# Editing an antibody Fv against an Immunity 22 family protein

The target was an Immunity 22 family protein from Gammaproteobacteria.

Target sequence: MSDNKVHLWIGSNFLSEEDYMSYFELDYSTEGDIDDPNYKVRGFCRDLGIKWYDEDFIGIIPREENEVSLDILLEEAAIDEDEIKTVKAKCKSLGIKKANAMVWYADAELNIKPDSAISYNGLKYIGLFEGD

Starting Fv, numbered sequentially along each chain: VH: EVQLQESGPSLVKPSQTLSLTCSVTGDSVTKKSWSWIRKFPGNKLEYMGYILIDGDTGYHPSLKSRISITRDTSKNQHYLQLSSVTTEDTATYYCANVRARYWGEGTLVTVSA VL: DIVLTQSPATLSVTPGDSVSLSCRASQSVGLRLHWYQQKSHESPRLLIKYASERESGIPSRFSGSGSGTDFTLSINSVETEDFGMYFCQQSNSLPYTFGGGTKLEIK

Here is the predicted structure of the unmutated complex.
Amino acid sequence: MSDNKVHLWIGSNFLSEEDYMSYFELDYSTEGDIDDPNYKVRGFCRDLGIKWYDEDFIGIIPREENEVSLDILLEEAAIDEDEIKTVKAKCKSLGIKKANAMVWYADAELNIKPDSAISYNGLKYIGLFEGD
Amino acid sequence: EVQLQESGPSLVKPSQTLSLTCSVTGDSVTKKSWSWIRKFPGNKLEYMGYILIDGDTGYHPSLKSRISITRDTSKNQHYLQLSSVTTEDTATYYCANVRARYWGEGTLVTVSA
Amino acid sequence: DIVLTQSPATLSVTPGDSVSLSCRASQSVGLRLHWYQQKSHESPRLLIKYASERESGIPSRFSGSGSGTDFTLSINSVETEDFGMYFCQQSNSLPYTFGGGTKLEIK
């Protein structure tokens, strides 16, 4: 029936909290009409190549003050604990040993093709994993 | 369901090493990061340190010279050793996961001559 | 070390009262402030994580607010089962630290 999968981004971002969170903001000035010529695609949506995401399905984990071990960071990830080893291996292959920021998106209906080579506000796309 | 149970001596003499065991059931000791937290008389809590999934440890700076946290995967246990104890180490000792969501029942350890 | 100062030290109330417990940090901890309850002869229980996120299974009468240095735990309509100690804990910087606690007791 429903796909219980979670997209995961991990990396480092040391901007102010206001600047960090603004990356994820949606443009509500057209009252959700994404076809309005004044609608602006910004930040996260722009980098994903989409116009909108559902704020009910995103997890933006409060950043650590400094980079921490992935073992500490991943305690807050909404992924199946049996995926942790795979996530850590993928992070290692992407050159991520420590990080301070993590975002997940748990909507199987969102059709995106994230690119591991692109920086998403300092984060890299890690993959699509089983949700917890 | 993850369950944690501390075991070890309830009385330790000054200058000795305090050794405690945390037995983990309901999950493998290698799938989570673990910590030790103690509560002094007077209700003061202290996060003593942790051992991560990869085996790396982090310790409270005031304890760094005397503390060791280790684990044994074959027994599904993790351990606290605190050397050169004094009466100021009298406390209830808890094992927990690193984020302190799951806690053991706690064990009172008295350091007395 | 980040010092967490909780006030009041003791709060005496009648069941049905609503209360607020304060936790003040010596420097900013962002949102990385958590609240625990510890009843007599029990282990601490996580109530609120990240300042305002209620842990699963925690009654809705518990709520948290604040950011930076000033945080509040609110209990709307205290029940007899709520009496005990309440601790805040920061996870912004090592070493992680706890506040000195507030004792919630029956009047």

All structures and effects on binding described here were computed, and none was measured.

## VH L52R and VL R32Y

VH L52R with VL R32Y probably impaired binding relative to the starting design. The edits put a positive charge into CDR-H2 and replaced one in CDR-L1 with an aromatic ring. Neither design was placed reliably on the target, so contacts could not explain the result. The starting design remained the current lead.

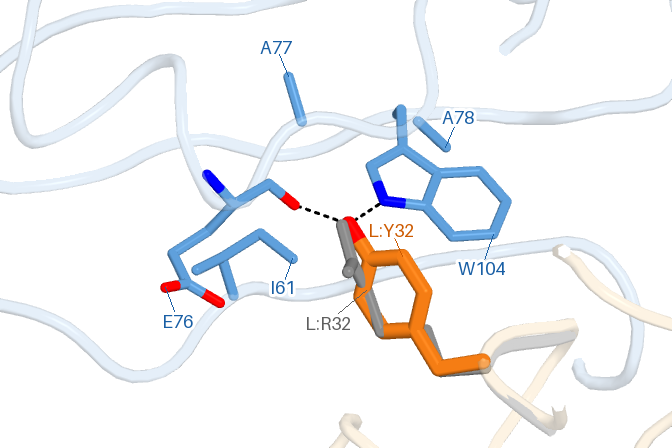
VL R32Y with target I61, E76 and W104, the old binder laid onto the new pose; in close-ups the old side chain is gray, the new one orange and the target's residues blue. Throughout, dashed lines are the polar contacts of just the one model drawn; some don't hold up in repeat predictions, and the text doesn't count them.

## VL Y50K and VL Y96L

VL Y50K and VL Y96L together were expected to lower affinity for the target. They removed aromatic rings from CDR-L2 and CDR-L3, leaving a flexible cation and a smaller hydrophobic group. The pose was uncertain before and after, so no particular contact could be blamed. Both tyrosines stayed.

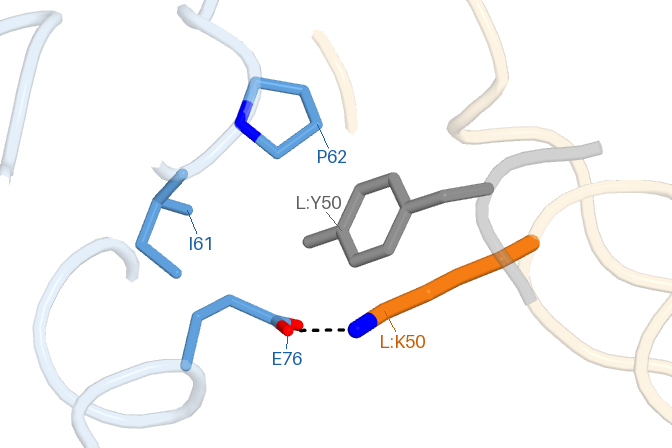
VL Y50K with target I61, P62 and E76.

## VH K32Y

Following VH K32Y, the target was predicted to be bound worse than by the current lead. This CDR-H1 edit traded a positive charge for a neutral ring, plausibly a poor exchange against so acidic a target. With no dependable pose for either design, that was only a guess from chemistry. The lysine was retained.

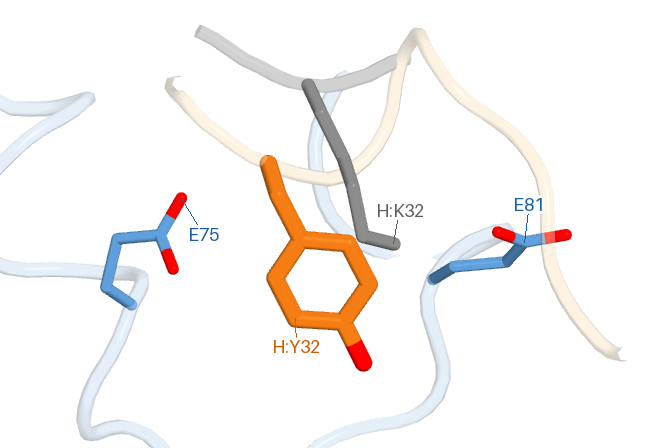
VH K32Y with target E75 and E81.

## VL S93K and VL Y96W

With VL S93K and VL Y96W in place, modelled binding was stronger than for the current lead. A credible pose now emerged. In CDR-L3, VL K93 grazed E65 in a target loop, while VL W96 rested against I72 in a target helix.

Lysine suits an acidic neighbor, and tryptophan offers an isoleucine a broader nonpolar face than tyrosine does. Either or both could have helped, since they were not tried separately. This mutant became the current lead.

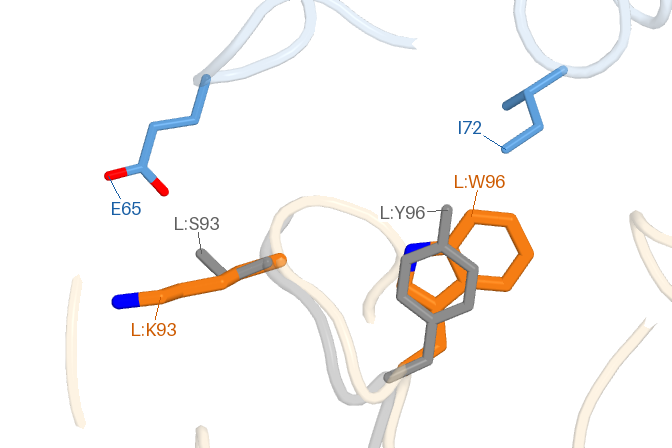
VL S93K and VL Y96W with target E65 and I72.

## VL R32K

VL R32K probably impaired binding severely. In the current lead, this CDR-L1 arginine hydrogen-bonded to the backbone of target P62 and R63, lay against P62 and E64, and formed a salt bridge with E64. With lysine, the pose became unreliable.

Charge alone was evidently insufficient. Arginine's flat guanidinium group can donate hydrogen bonds in several directions at once, which may be what this loop required. Tyrosine, tried earlier in a paired edit, also lacks that group. The arginine stayed.

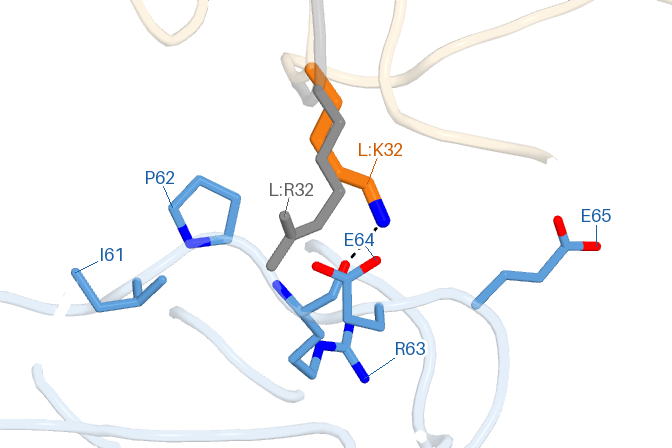
VL R32K with the target loop from I61 to E65.

## VH I53R

VH I53R was expected to raise affinity for the target substantially. The CDR-H2 isoleucine had touched target D71 and hydrogen-bonded to it through its own backbone. Arginine formed salt bridges with target D71 and E75, hydrogen-bonded to the D71 backbone, and packed against D71 and I84. Elsewhere, VL Y50 settled against target I61 and VL K93 against E65.

The likely reason was that arginine served both aspects of this helical surface, with a charged tip for the carboxylates and a long stem for packing. The mutant became the current lead.

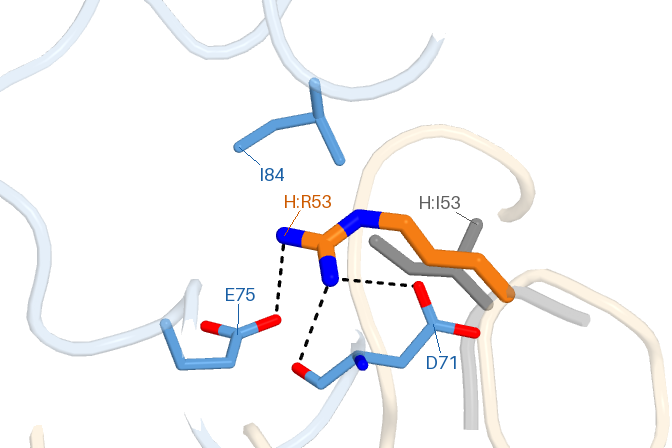
VH I53R with target D71, E75 and I84.

## VH K32H

Following VH K32H, the target was predicted to be bound less well than by the current lead. The lysine had formed a salt bridge with target E81, whereas histidine merely leaned against that residue. Histidine is shorter and mostly uncharged at neutral pH. Together with the earlier tyrosine mutant, this suggested that the position needed a positive charge, and lysine was kept.

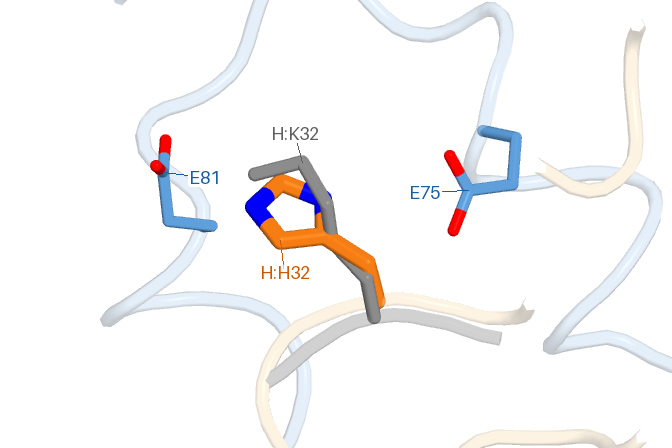
VH K32H with target E75 and E81.

## VH D54H and VH V98R

With VH D54H and VH V98R in place, computed binding was much weaker than for the current lead. VH D54 in CDR-H2 had sat near the like-charged target D71, and VH V98 in CDR-H3 had packed against target E75. The mutant could no longer be positioned with confidence.

On charge alone, both edits looked reasonable. Arginine may have been too bulky for the valine's place, or the aspartate may have supported its loop, but the pair could not be disentangled. Neither edit was kept.

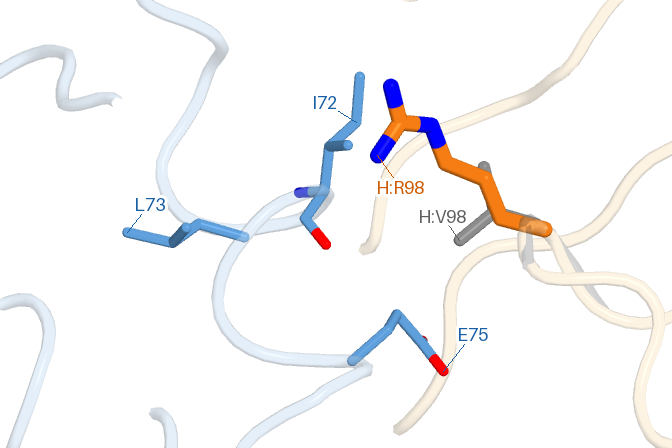
VH V98R with target I72, L73 and E75, the mutant laid onto the earlier design's pose.

## VH D54W and VL S91A

VH D54W with VL S91A probably impaired binding greatly. Tryptophan removed the like-charge pairing with target D71 and spread across target D71, K85 and K88. At VL 91 in CDR-L3, alanine brushed target E64 just as serine had. Meanwhile, VH R53 lost its salt bridge and packing with D71.

The large ring may have displaced its arginine neighbor, although the alanine's contribution was not isolated. Both mutants that replaced VH D54 had now fared badly, each with a second edit present. The current lead was unchanged.

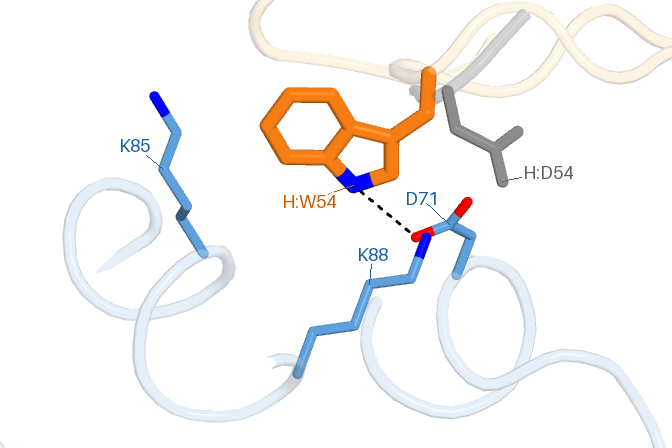
VH D54W with target D71, K85 and K88.

## VL S91D

VL S91D was expected to raise affinity for the target. The serine had made only glancing contact with target E64, and the aspartate lay near the like-charged target E76. VH R101 gained a salt bridge with E76. However, VL R32 lost its salt bridge with E64, VL Y50 left target I61, and the backbone of VH S33 lost a hydrogen bond to target E75.

These contacts did not readily explain the gain. The aspartate may have acted indirectly, by repositioning nearby arginines. The mutant became the current lead.

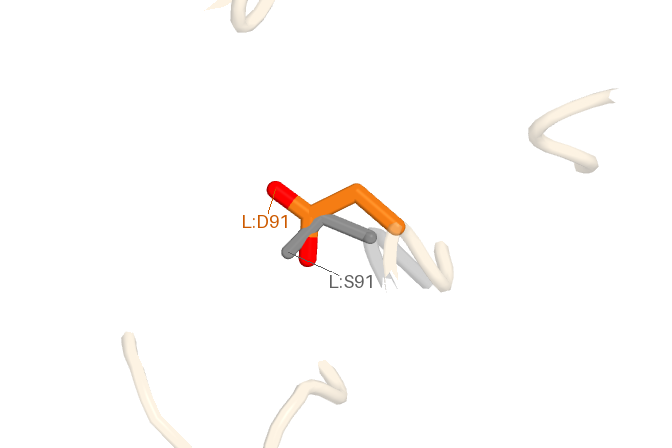
VL S91D, with no target residue close enough to be drawn.

## VH D27E

Following VH D27E, the target was predicted to be bound about as well as by the current lead. Both acids at this CDR-H1 position lay near target E81. Lengthening the side chain left that like-charge pairing in place, consistent with the neutral result. The edit was not carried forward.

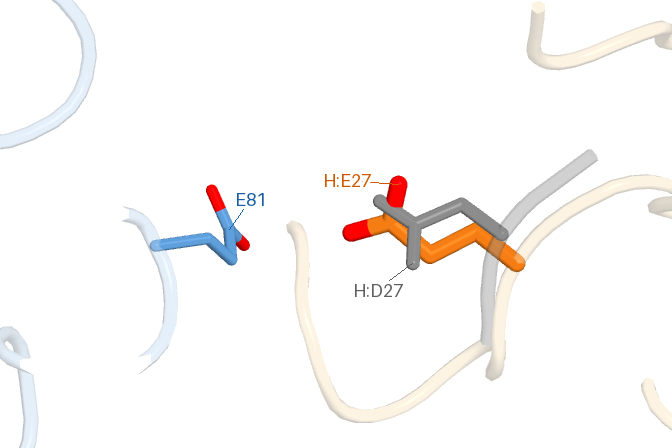
VH D27E with target E81.

## VH K31S and VL N92D

With VH K31S and VL N92D in place, modelled binding was weaker than for the current lead. In CDR-H1, serine still touched target E81 but lacked the lysine's salt bridge with target D82. In CDR-L3, aspartate preserved the asparagine's hydrogen bonds to the backbone of target E65 and packed against that residue, but brought a negative charge beside it.

Each edit made the binder more negative opposite an acidic residue, so either could have contributed. Both were discarded.

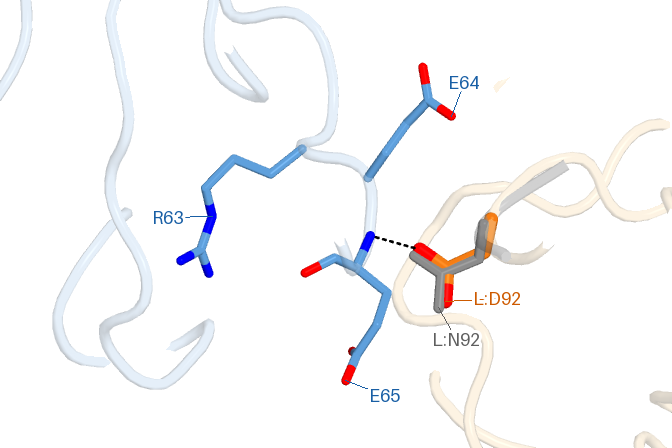
VL N92D with target R63, E64 and E65.

## VH A100G

VH A100G probably impaired binding. Neither residue made lasting contact with the target, but the CDR-H3 neighbors shifted. VH V98 and VH R99 stopped packing against target E75, and VH R101 lost its salt bridge with target E76. In exchange, VH S33 gained packing and a backbone hydrogen bond with E75, and VL R32 regained its salt bridge with target E64.

Glycine's flexibility may have loosened a loop that worked better when held in shape. Alanine stayed.

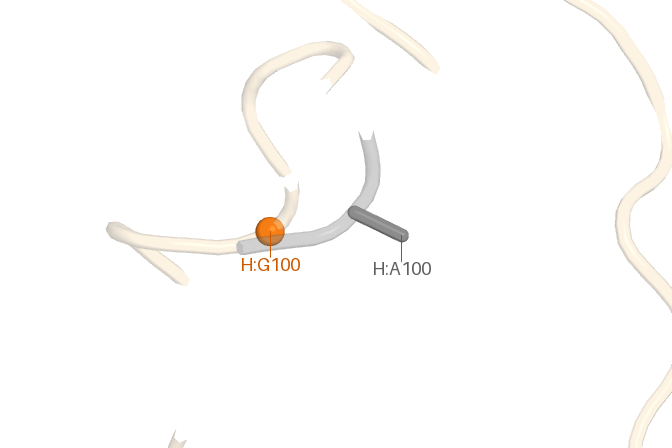
VH A100G, with no target residue close enough to be drawn.

## VH G55L and VH A100P

VH G55L and VH A100P together were expected to leave affinity about the same. Neither position, in CDR-H2 and CDR-H3 respectively, touched the target consistently before or after. VH K32 gained packing with target E81 as VH K31 lost it, and VL Y50 returned to target I61. Hydrogen bonds from the VH D54 backbone to target D71 and from VH R99 to the target I72 backbone disappeared.

These changes may have balanced out. Tolerance of proline also fitted the idea that glycine's flexibility had been the problem at VH 100. The current lead was retained.

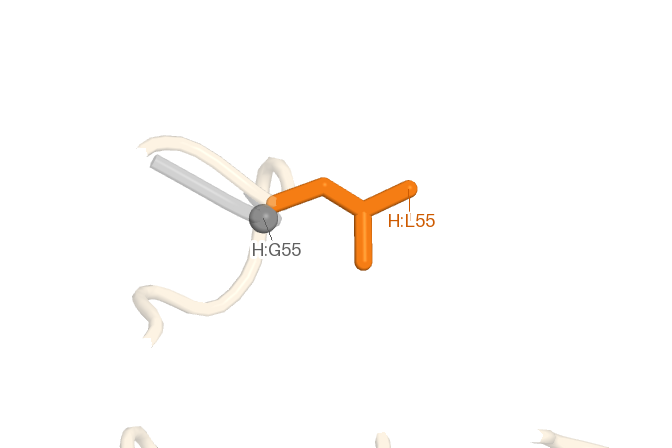
VH G55L, with no target residue close enough to be drawn.

## The best design and what the target wanted

The best design carried VH I53R with VL S91D, S93K and Y96W. It had a confidently modelled interface and was predicted to bind far better than the starting Fv.

Final sequence: VH: EVQLQESGPSLVKPSQTLSLTCSVTGDSVTKKSWSWIRKFPGNKLEYMGYILRDGDTGYHPSLKSRISITRDTSKNQHYLQLSSVTTEDTATYYCANVRARYWGEGTLVTVSA VL: DIVLTQSPATLSVTPGDSVSLSCRASQSVGLRLHWYQQKSHESPRLLIKYASERESGIPSRFSGSGSGTDFTLSINSVETEDFGMYFCQQDNKLPWTFGGGTKLEIK

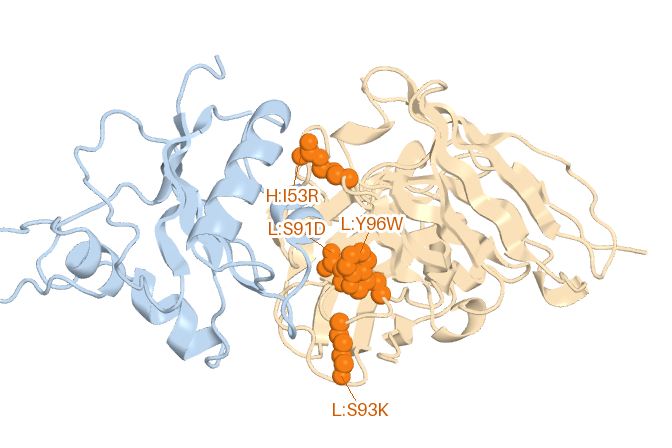
The whole final complex, with the target pale blue, the binder pale orange and the side chains that differ from the start as orange spheres.

The predictions favored positive side chains facing the target's acids. VH K31 and K32 paired with target D82 and E81, VH R99 with E64 and E76, VH R101 with E76, and VL K93 with E65. VL 32 called specifically for arginine, which held the backbone of target P62 and also paired with E76. Arginine at VH 53 gave the largest predicted gain, although in the final model it packed against target D71 and I84 without its earlier salt bridges.

Nonpolar and neutral residues completed the interface. VL W96, VH Y50 and VH L52 covered target I72, while VL L31 and Y50 met target P62. Compact VH V98 and polar VH N97 engaged target E75, and VL N92 hydrogen-bonded to the backbone of target E65.

The predictions argued against replacing VH K32 or VL R32, and against glycine at VH 100. Paired edits also cast doubt on bulky residues at VH 54 and 98, on losing VH K31, and on an acid at VL 92. Charge matching was not an absolute rule, however: the best design kept VH D54 and gained VL D91, both near target acids.